Biochemist: The target is a cystatin domain-containing protein from Cyprinoidei: MTEVAGVCGVVAWTKVKPVTLEVIKICIEVRPQIEKMKEDNWKIYIPVVYSQIVKGMNYVVKVLVDEHGDGVCVHAMIKLPCNGGELSVTGIQFHKKFDDPLIHF

The starting binder is a nanobody, numbered sequentially rather than by an antibody scheme: AVQLQASGGGFVQPGGSLRLSCAASGFTGEIVFMGWFRQAPGKEREFVSAIILSLDKTYYADSVKGRFTISRDNSKNTVYLQMNSLRAEDTATYYCAAIGDDPSSSQRPGFYWGQGTQVTVSS

Predicted structure:
């Protein structure tokens, strides 16, 4: 989702885009955090699409996983602190379908 | 209209081979992901294989590694699944899926499912 003007305190997010190698590396780096929050490990972990804050290091990503039950994807919010430090997962939506829309949260 | 056409299914004996095709049409931008899922009667749809076409990066479920190979044509609008050393447990309807640009008016990637093609592995 893209906002028209982000100058007056509104955070602008890019349109949802296919992953790049950089975004895949980010998803791999945070994989242990996501699996810890799930309290399980996936055998399939494929980042597919993302959106990010324009000129920022906040991401929302769709990752294809081998869920039990009715979901095949997760949507994750990922943040890199401005002063360095480690990437952190700030939120996860489990049990997403492949074609559920990716919306930041 | 975007369509995914899966073909190449059939009846084969254990140890045999089949090659599935999935052809995409109606996209005006790049197709960035294509993959295969399968569903046996009474079971959940499960991931089989995929390729991120923009990166030529391939993925396989553990159950098919070393037996199945995903590939694409030069135009990146058709993918293939070469299935070797087929087993009875590979019997399923195989579905193609894709992510790519929608040609209508949206610039967001679209998510699409194709019609299934039946693969039956039996003596």
């Amino acid at each position: 989702m893209t906002e028209v003007a982000g100058v007056c305190g509104v955070v602008a997010w890019t349109k949802v885009k296919p992953v790049t190698l950089e975004v895949i590396k980010i998803c791999i780096e945070v994989r242990p955090q996501i699996e810890k929050m799930k309290e399980d490990n996936w055998k399939i972990y494929i980042p597919v699409v993302y959106s990010q804050i324009v000129k920022g290091m906040n991401y929302v990503v769709k990752v294809l996983v081998d869920e039990h039950g009715d979901g095949v994807c997760v949507h994750a919010m990922i943040k890199l602190p401005c002063n360095g430090g480690e990437l952190s997962v700030t939120g996860i939506q489990f049990h997403k379908k492949f074609d559920d829309p990716l919306i930041h949260f | 209209a975007v369509q995914l056409q899966a073909s190449g299914g059939g009846f084969v004996q254990p140890g045999g081979s089949l090659r599935l095709s999935c052809a995409a049409s109606g996209f005006t931008g790049e197709i960035v992901f294509m993959g295969w899922f399968r569903q046996a009667p009474g079971k959940e749809r499960e991931f089989v294989s995929a390729i991120i076409l923009s990166l030529d990066k391939t993925y396989y479920a553990d159950s098919v590694k070393g037996r199945f190979t995903i590939s694409r044509d030069n135009s990146k609008n058709t993918v293939y699944l070469q299935m070797n050393s087929l087993r009875a447990e590979d019997t399923a309807t195989y579905y193609c899926a894709a992510i790519g640009d929608d040609p209508s008016s949206s610039q967001r990637p679209g998510f699409y499912w194709g019609q299934g093609t039946q693969v039956t592995v039996s003596s």

Where does it sit?

Structural biologist: All structures and outcomes here are computed predictions, not measurements. The nanobody covers a hydrophobic patch formed by target strand residues Ile44, Ile46, Val48, Val49 and Leu64, plus loop residue Phe98. Its CDR2 reaches the target helix at Leu21 and Ile24, while CDR3 extends to target Val16.

Biochemist: What does Ile52Leu/Phe111Ala do?

Structural biologist: Predicted affinity rises, making this the running best. In CDR2, Leu52 rests against target Val48, where isoleucine only grazed the surface. In CDR3, Ala111 keeps target Phe98 and Asp99 but gives up Val49 and Lys62. Binder Phe33 gains target Leu64, so the hydrophobic face may settle better, though neither substitution can be credited alone.

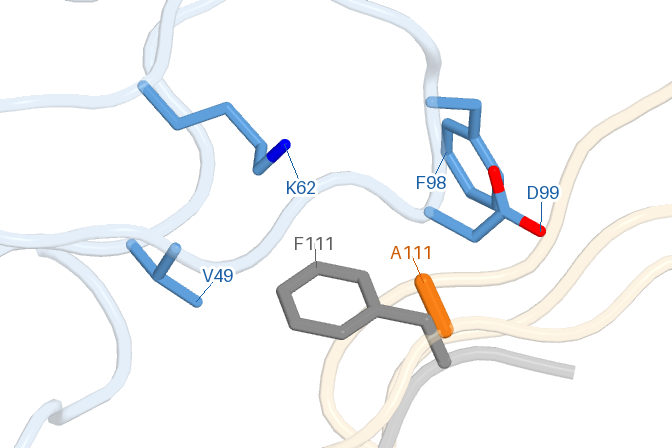
Phe111Ala, with the old side chain gray, the new one orange, and target Val49, Lys62, Phe98 and Asp99 blue. Dashes in these pictures mark polar contacts in a single prediction; the text counts only contacts that most of the models share.

Biochemist: And adding Ser54Ile/Pro109Ala?

Structural biologist: That scores above the running best and is carried forward. CDR2's Ile54 meets target Thr20 and Leu21, whereas serine met Pro18. CDR3's Ala109 keeps target Val16, adds Lys17 and Pro18, and forms a backbone hydrogen bond with Val16. Alanine has the backbone NH that proline lacks, and isoleucine suits a leucine neighbour, so either could help.

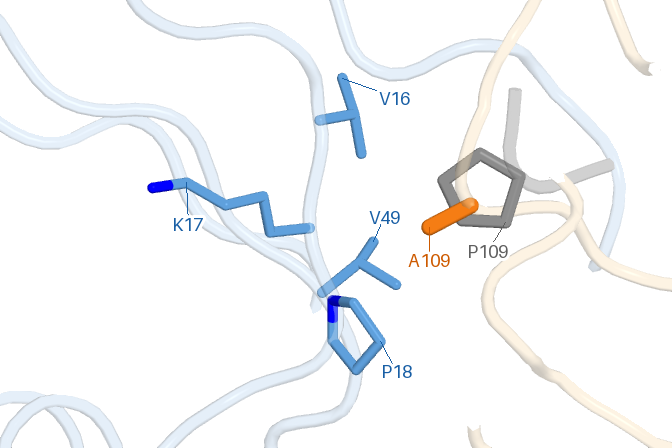
Pro109Ala beside target Val16, Lys17, Pro18 and Val49.

Biochemist: What about Ala50Ile/Gln107Met?

Structural biologist: Predicted affinity falls sharply. Ile50 in CDR2 only brushes the target, as alanine did, and Met107 in CDR3 loosens glutamine's contact with target Pro101. Binder Phe33, Phe37 and Phe47 all lose hydrophobic contacts, perhaps because the added bulk disturbs their seating.

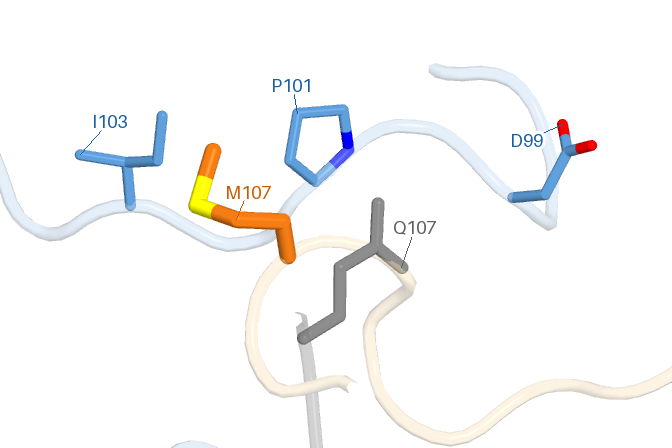
Gln107Met beside target Asp99, Pro101 and Ile103.

Biochemist: How does Leu52Met/Ala111Asn fare?

Structural biologist: It scores about level with the running best, which stays. Met52 lies against target Ile46 just as leucine does, while Asn111 keeps target Asp99 but loses Phe98. That contact from position 111 seems dispensable.

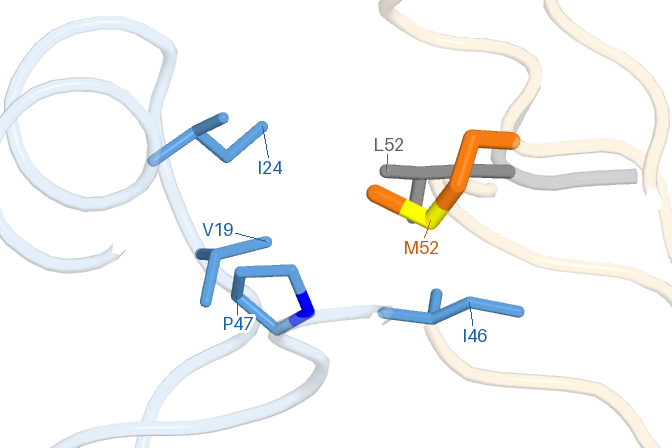
Leu52Met beside target Val19, Ile24, Ile46 and Pro47.

Biochemist: And Ile54Val/Gln107Asp?

Structural biologist: Predicted affinity is essentially unchanged, so neither is kept. The shorter Val54 loses target Thr20 but still reaches Leu21. Asp107 retains target Pro101 and adds a backbone hydrogen bond with Leu102.

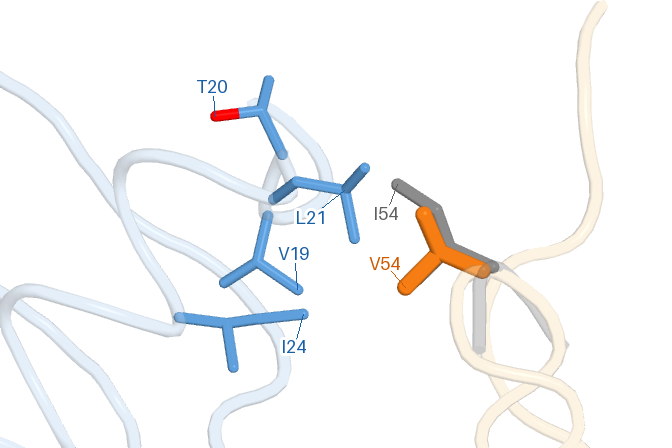
Ile54Val beside target Val19, Thr20, Leu21 and Ile24.

Biochemist: What happens with Phe33His/Leu52Val?

Structural biologist: It scores far below the running best. Phe33 in CDR1 spans target Ile46, Val48, Leu64 and Phe98; histidine keeps only Val48 and hydrogen-bonds to the Pro47 backbone. Val52 hardly reaches target Ile46. The polar bond probably cannot repay so much lost hydrophobic packing.

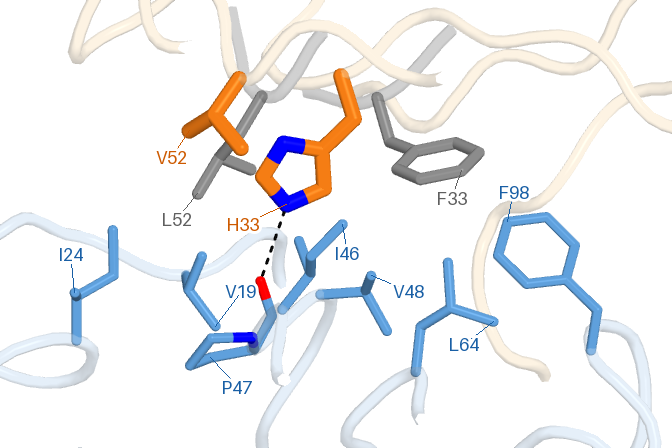
Phe33His/Leu52Val beside target Ile46, Pro47, Val48, Leu64 and Phe98.

Biochemist: And Ile54Ser/Gln107Asp?

Structural biologist: Predicted affinity falls. Ser54 leaves target Thr20 and Leu21 without finding a lasting partner, and Asp107 only skims the target. The earlier Val54 variant also carries Asp107 and holds level, which points to serine. The target helix apparently favors a nonpolar neighbour.

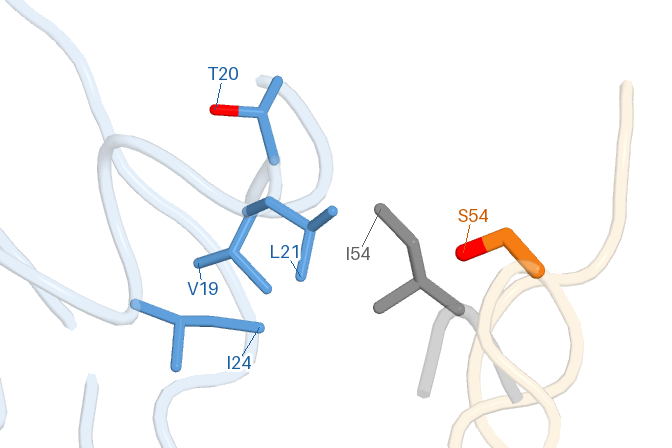
Ile54Ser beside target Val19, Thr20, Leu21 and Ile24.

Biochemist: What does Tyr59Asn/Asp101Glu do?

Structural biologist: This variant scores below the running best. Asn59 in CDR2 still touches target Ile46, and Glu101 in CDR3 still touches target Pro18, though binder Arg45 loses its backbone hydrogen bond with target Gly69. The contacts explain little; perhaps a small amide covers isoleucine less well than a ring.

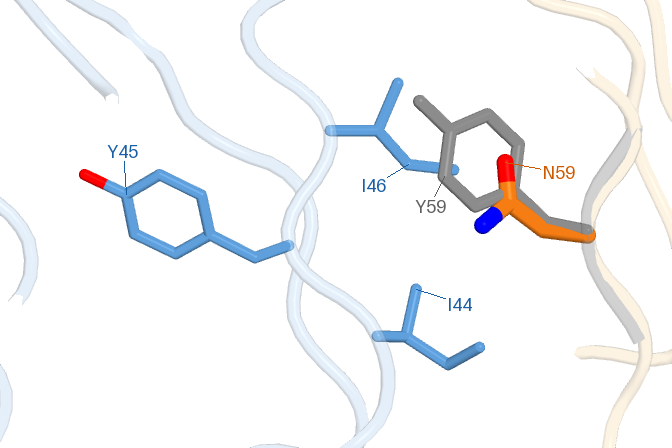
Tyr59Asn beside target Ile44, Tyr45 and Ile46.

Biochemist: How about Ala109Leu/Ala111Tyr?

Structural biologist: Predicted affinity falls steeply, and the nanobody shifts. Leu109 moves to target Val48 and Val49, abandoning Val16 through Pro18 and the backbone bond there. Tyr111 trades target Asp99 for Gly71, and binder Phe33 loses target Val48 and Phe98. Together, the larger side chains probably cannot fit the earlier arrangement.

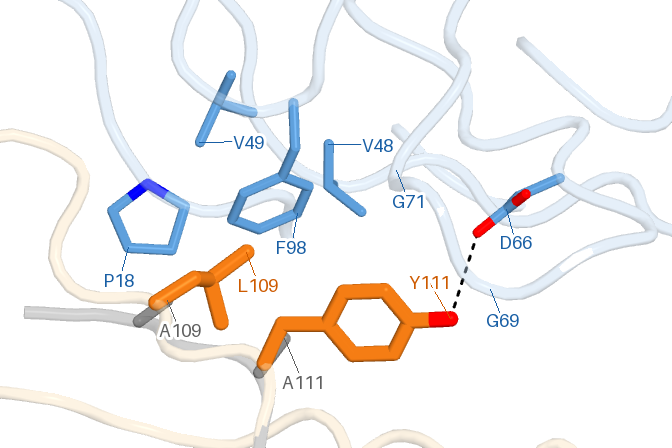
Ala109Leu/Ala111Tyr, with the old binder laid onto the new pose, beside target Pro18, Val48, Val49, Gly71 and Phe98.

Biochemist: And Phe33Trp/Tyr59Leu?

Structural biologist: That scores far below the running best. Trp33 loses target Ile46, although Leu59 keeps it. In the binder framework, Phe37 comes off target Leu64 and Phe47 off target Ile46. Thinner coverage of the strands may be responsible, but this variant cannot separate the substitutions.

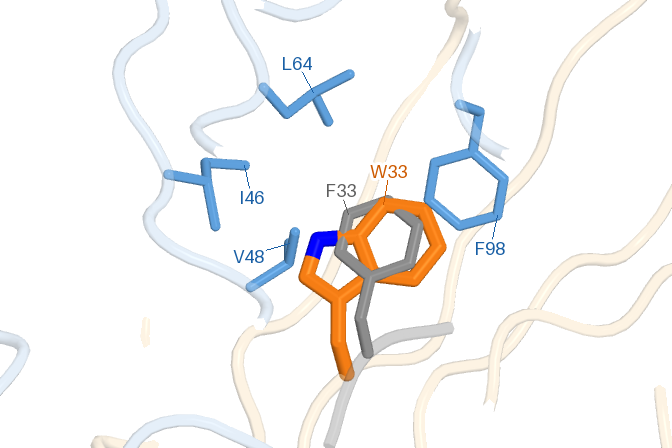
Phe33Trp beside target Ile46, Val48, Leu64 and Phe98.

Biochemist: What about Leu55Ile/Ile99Leu?

Structural biologist: Predicted affinity falls. CDR2's Ile55 keeps target Ile24 but loses Leu21. CDR3's Leu99 preserves the contacts with target Val48 and Phe98, yet binder Ala109 slips from target Val16 and Lys17. Both swaps are between isomers, so branching seems to matter at one position or both.

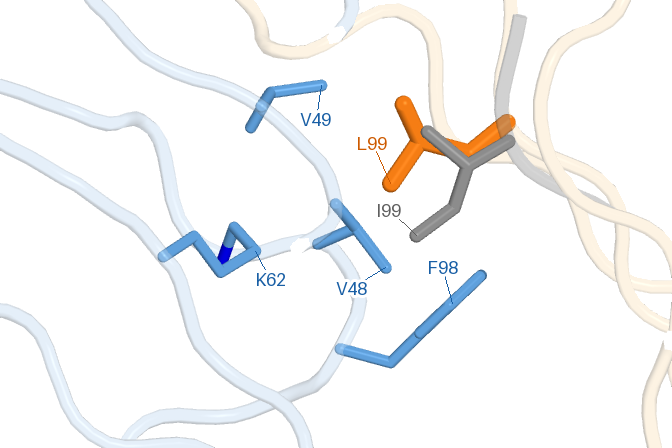
Ile99Leu beside target Val48, Val49, Lys62 and Phe98.

Biochemist: How does Ile54Pro/Ala97Val compare?

Structural biologist: It roughly ties with the running best and is not adopted. Pro54 exchanges target Thr20 for Ile24 while holding Leu21, again consistent with a nonpolar preference. Val97, at the base of CDR3, meets target Phe98 as alanine does.

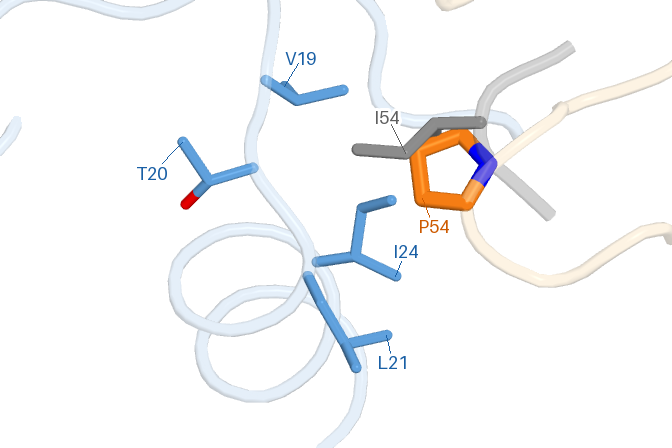
Ile54Pro beside target Val19, Thr20, Leu21 and Ile24.

Biochemist: And Phe33Trp/Arg108Gln?

Structural biologist: Predicted affinity barely moves, so the running best stands. Trp33 loses target Ile46 and Leu64. In CDR3, Gln108 removes a positive charge beside target Lys15 and hydrogen-bonds to the Val16 backbone, which may compensate. Alternatively, tryptophan is tolerable and Tyr59Leu drives the earlier fall.

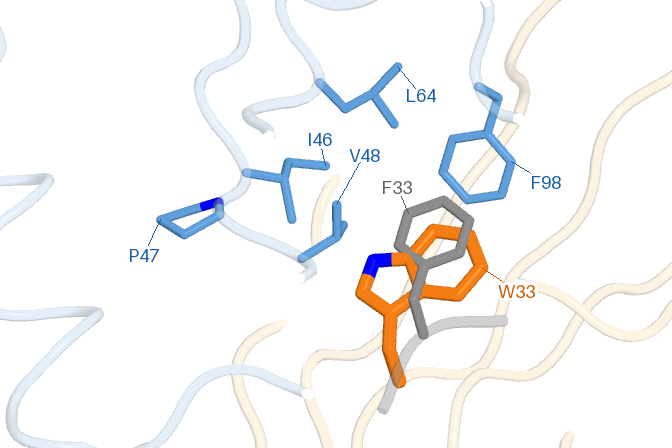
Phe33Trp beside target Ile46, Pro47, Val48, Leu64 and Phe98.

Biochemist: What does Phe33Tyr/Ala111Trp do?

Structural biologist: It scores about the same and is set aside. The nanobody repositions, with Tyr33 keeping target Ile46 and Val48, losing Leu64 and Phe98, and hydrogen-bonding to the Pro47 backbone. Trp111 moves from target Phe98 and Asp99 to Val48. New contacts, such as binder Arg45 against target Phe98, may balance the losses.

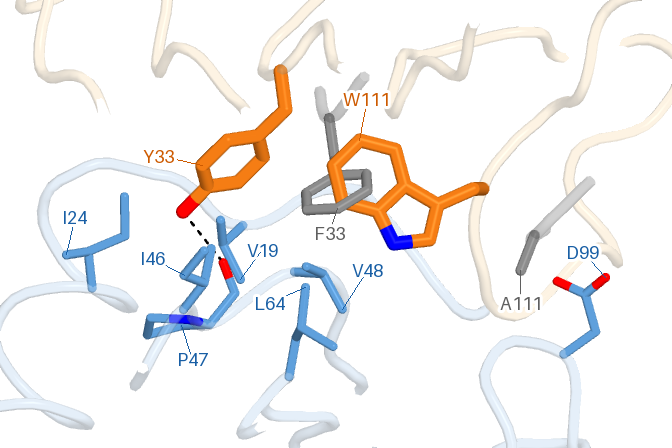
Phe33Tyr/Ala111Trp beside target Ile46, Pro47, Val48, Leu64 and Asp99.

Biochemist: And Arg108Gly/Ala111Leu?

Structural biologist: Predicted affinity holds steady, leaving the running best in place. Gly108 removes the like charge near target Lys15, and Leu111 adds target Lys62. However, binder Phe37 loses target Leu64 and Val72, and binder Asp62 approaches the similarly charged target Glu67, so the effects may cancel.

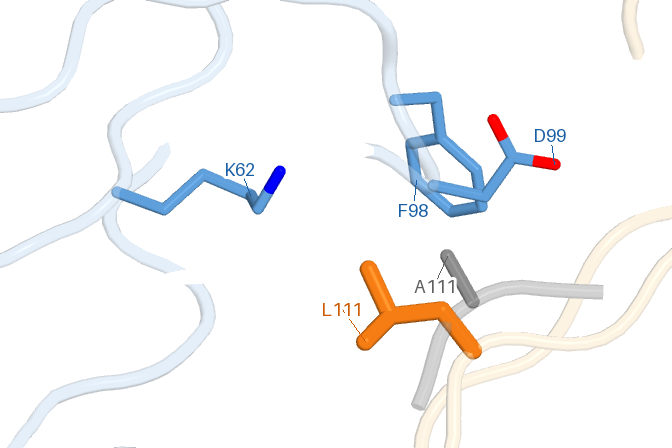
Ala111Leu beside target Lys62, Phe98 and Asp99.

Biochemist: What about Asp101Glu/Arg108Gly?

Structural biologist: It scores above the running best and replaces it. Glu101 touches target Pro18 as aspartate did, while Gly108 only grazes target Lys15 and Val16. Relief of repulsion from Lys15 is a plausible reason. Still, neither substitution brings a gain with its earlier partner, so the credit belongs to the pair.

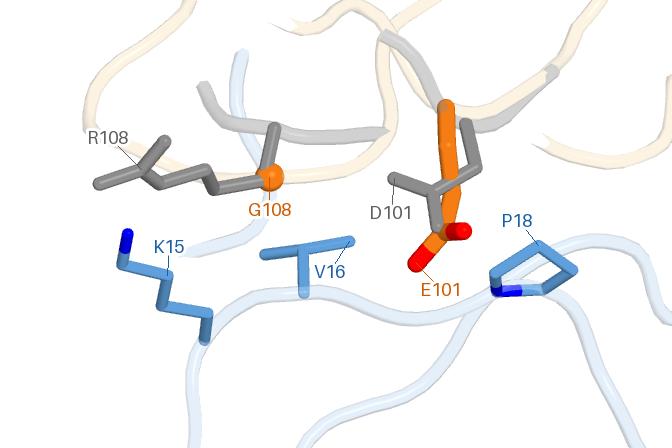
Asp101Glu/Arg108Gly beside target Lys15, Val16 and Pro18.

Biochemist: Which design is best overall?

Structural biologist: The one carrying Ile52Leu/Ser54Ile/Asp101Glu/Arg108Gly/Pro109Ala/Phe111Ala, which scores far above the start and has a confidently predicted interface: AVQLQASGGGFVQPGGSLRLSCAASGFTGEIVFMGWFRQAPGKEREFVSAILLILDKTYYADSVKGRFTISRDNSKNTVYLQMNSLRAEDTATYYCAAIGEDPSSSQGAGAYWGQGTQVTVSS

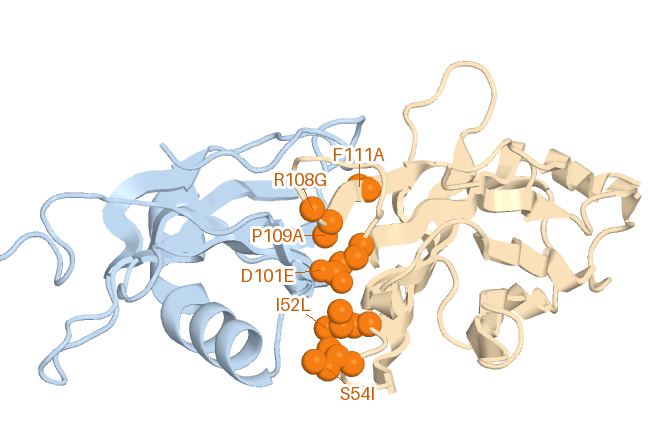
The final complex, with the target pale blue, the binder pale orange, and side chains differing from the start as orange spheres.

Biochemist: So what does this target want from a binder?

Structural biologist: The predictions favor broad hydrophobic coverage of its strands and Phe98, carried by binder Phe33, Phe37, Phe47, Leu52, Tyr59, Ile99 and Trp113. Against the target helix, they favor a nonpolar residue at binder position 54, alongside Leu55. In CDR3, they favor Ala109, whose backbone pairs with target Val16, and Gly108 together with Glu101, leaving no arginine beside target Lys15. Binder position 111 accepts several side chains, and alanine suffices.

The clearest thing to avoid in the binder is serine at 54. With less certainty, because the substitutions come in pairs, the predictions also disfavor histidine at 33 with valine at 52, removing the ring at 59, adding bulk at 50 or 109, and changing the branching at 55 and 99.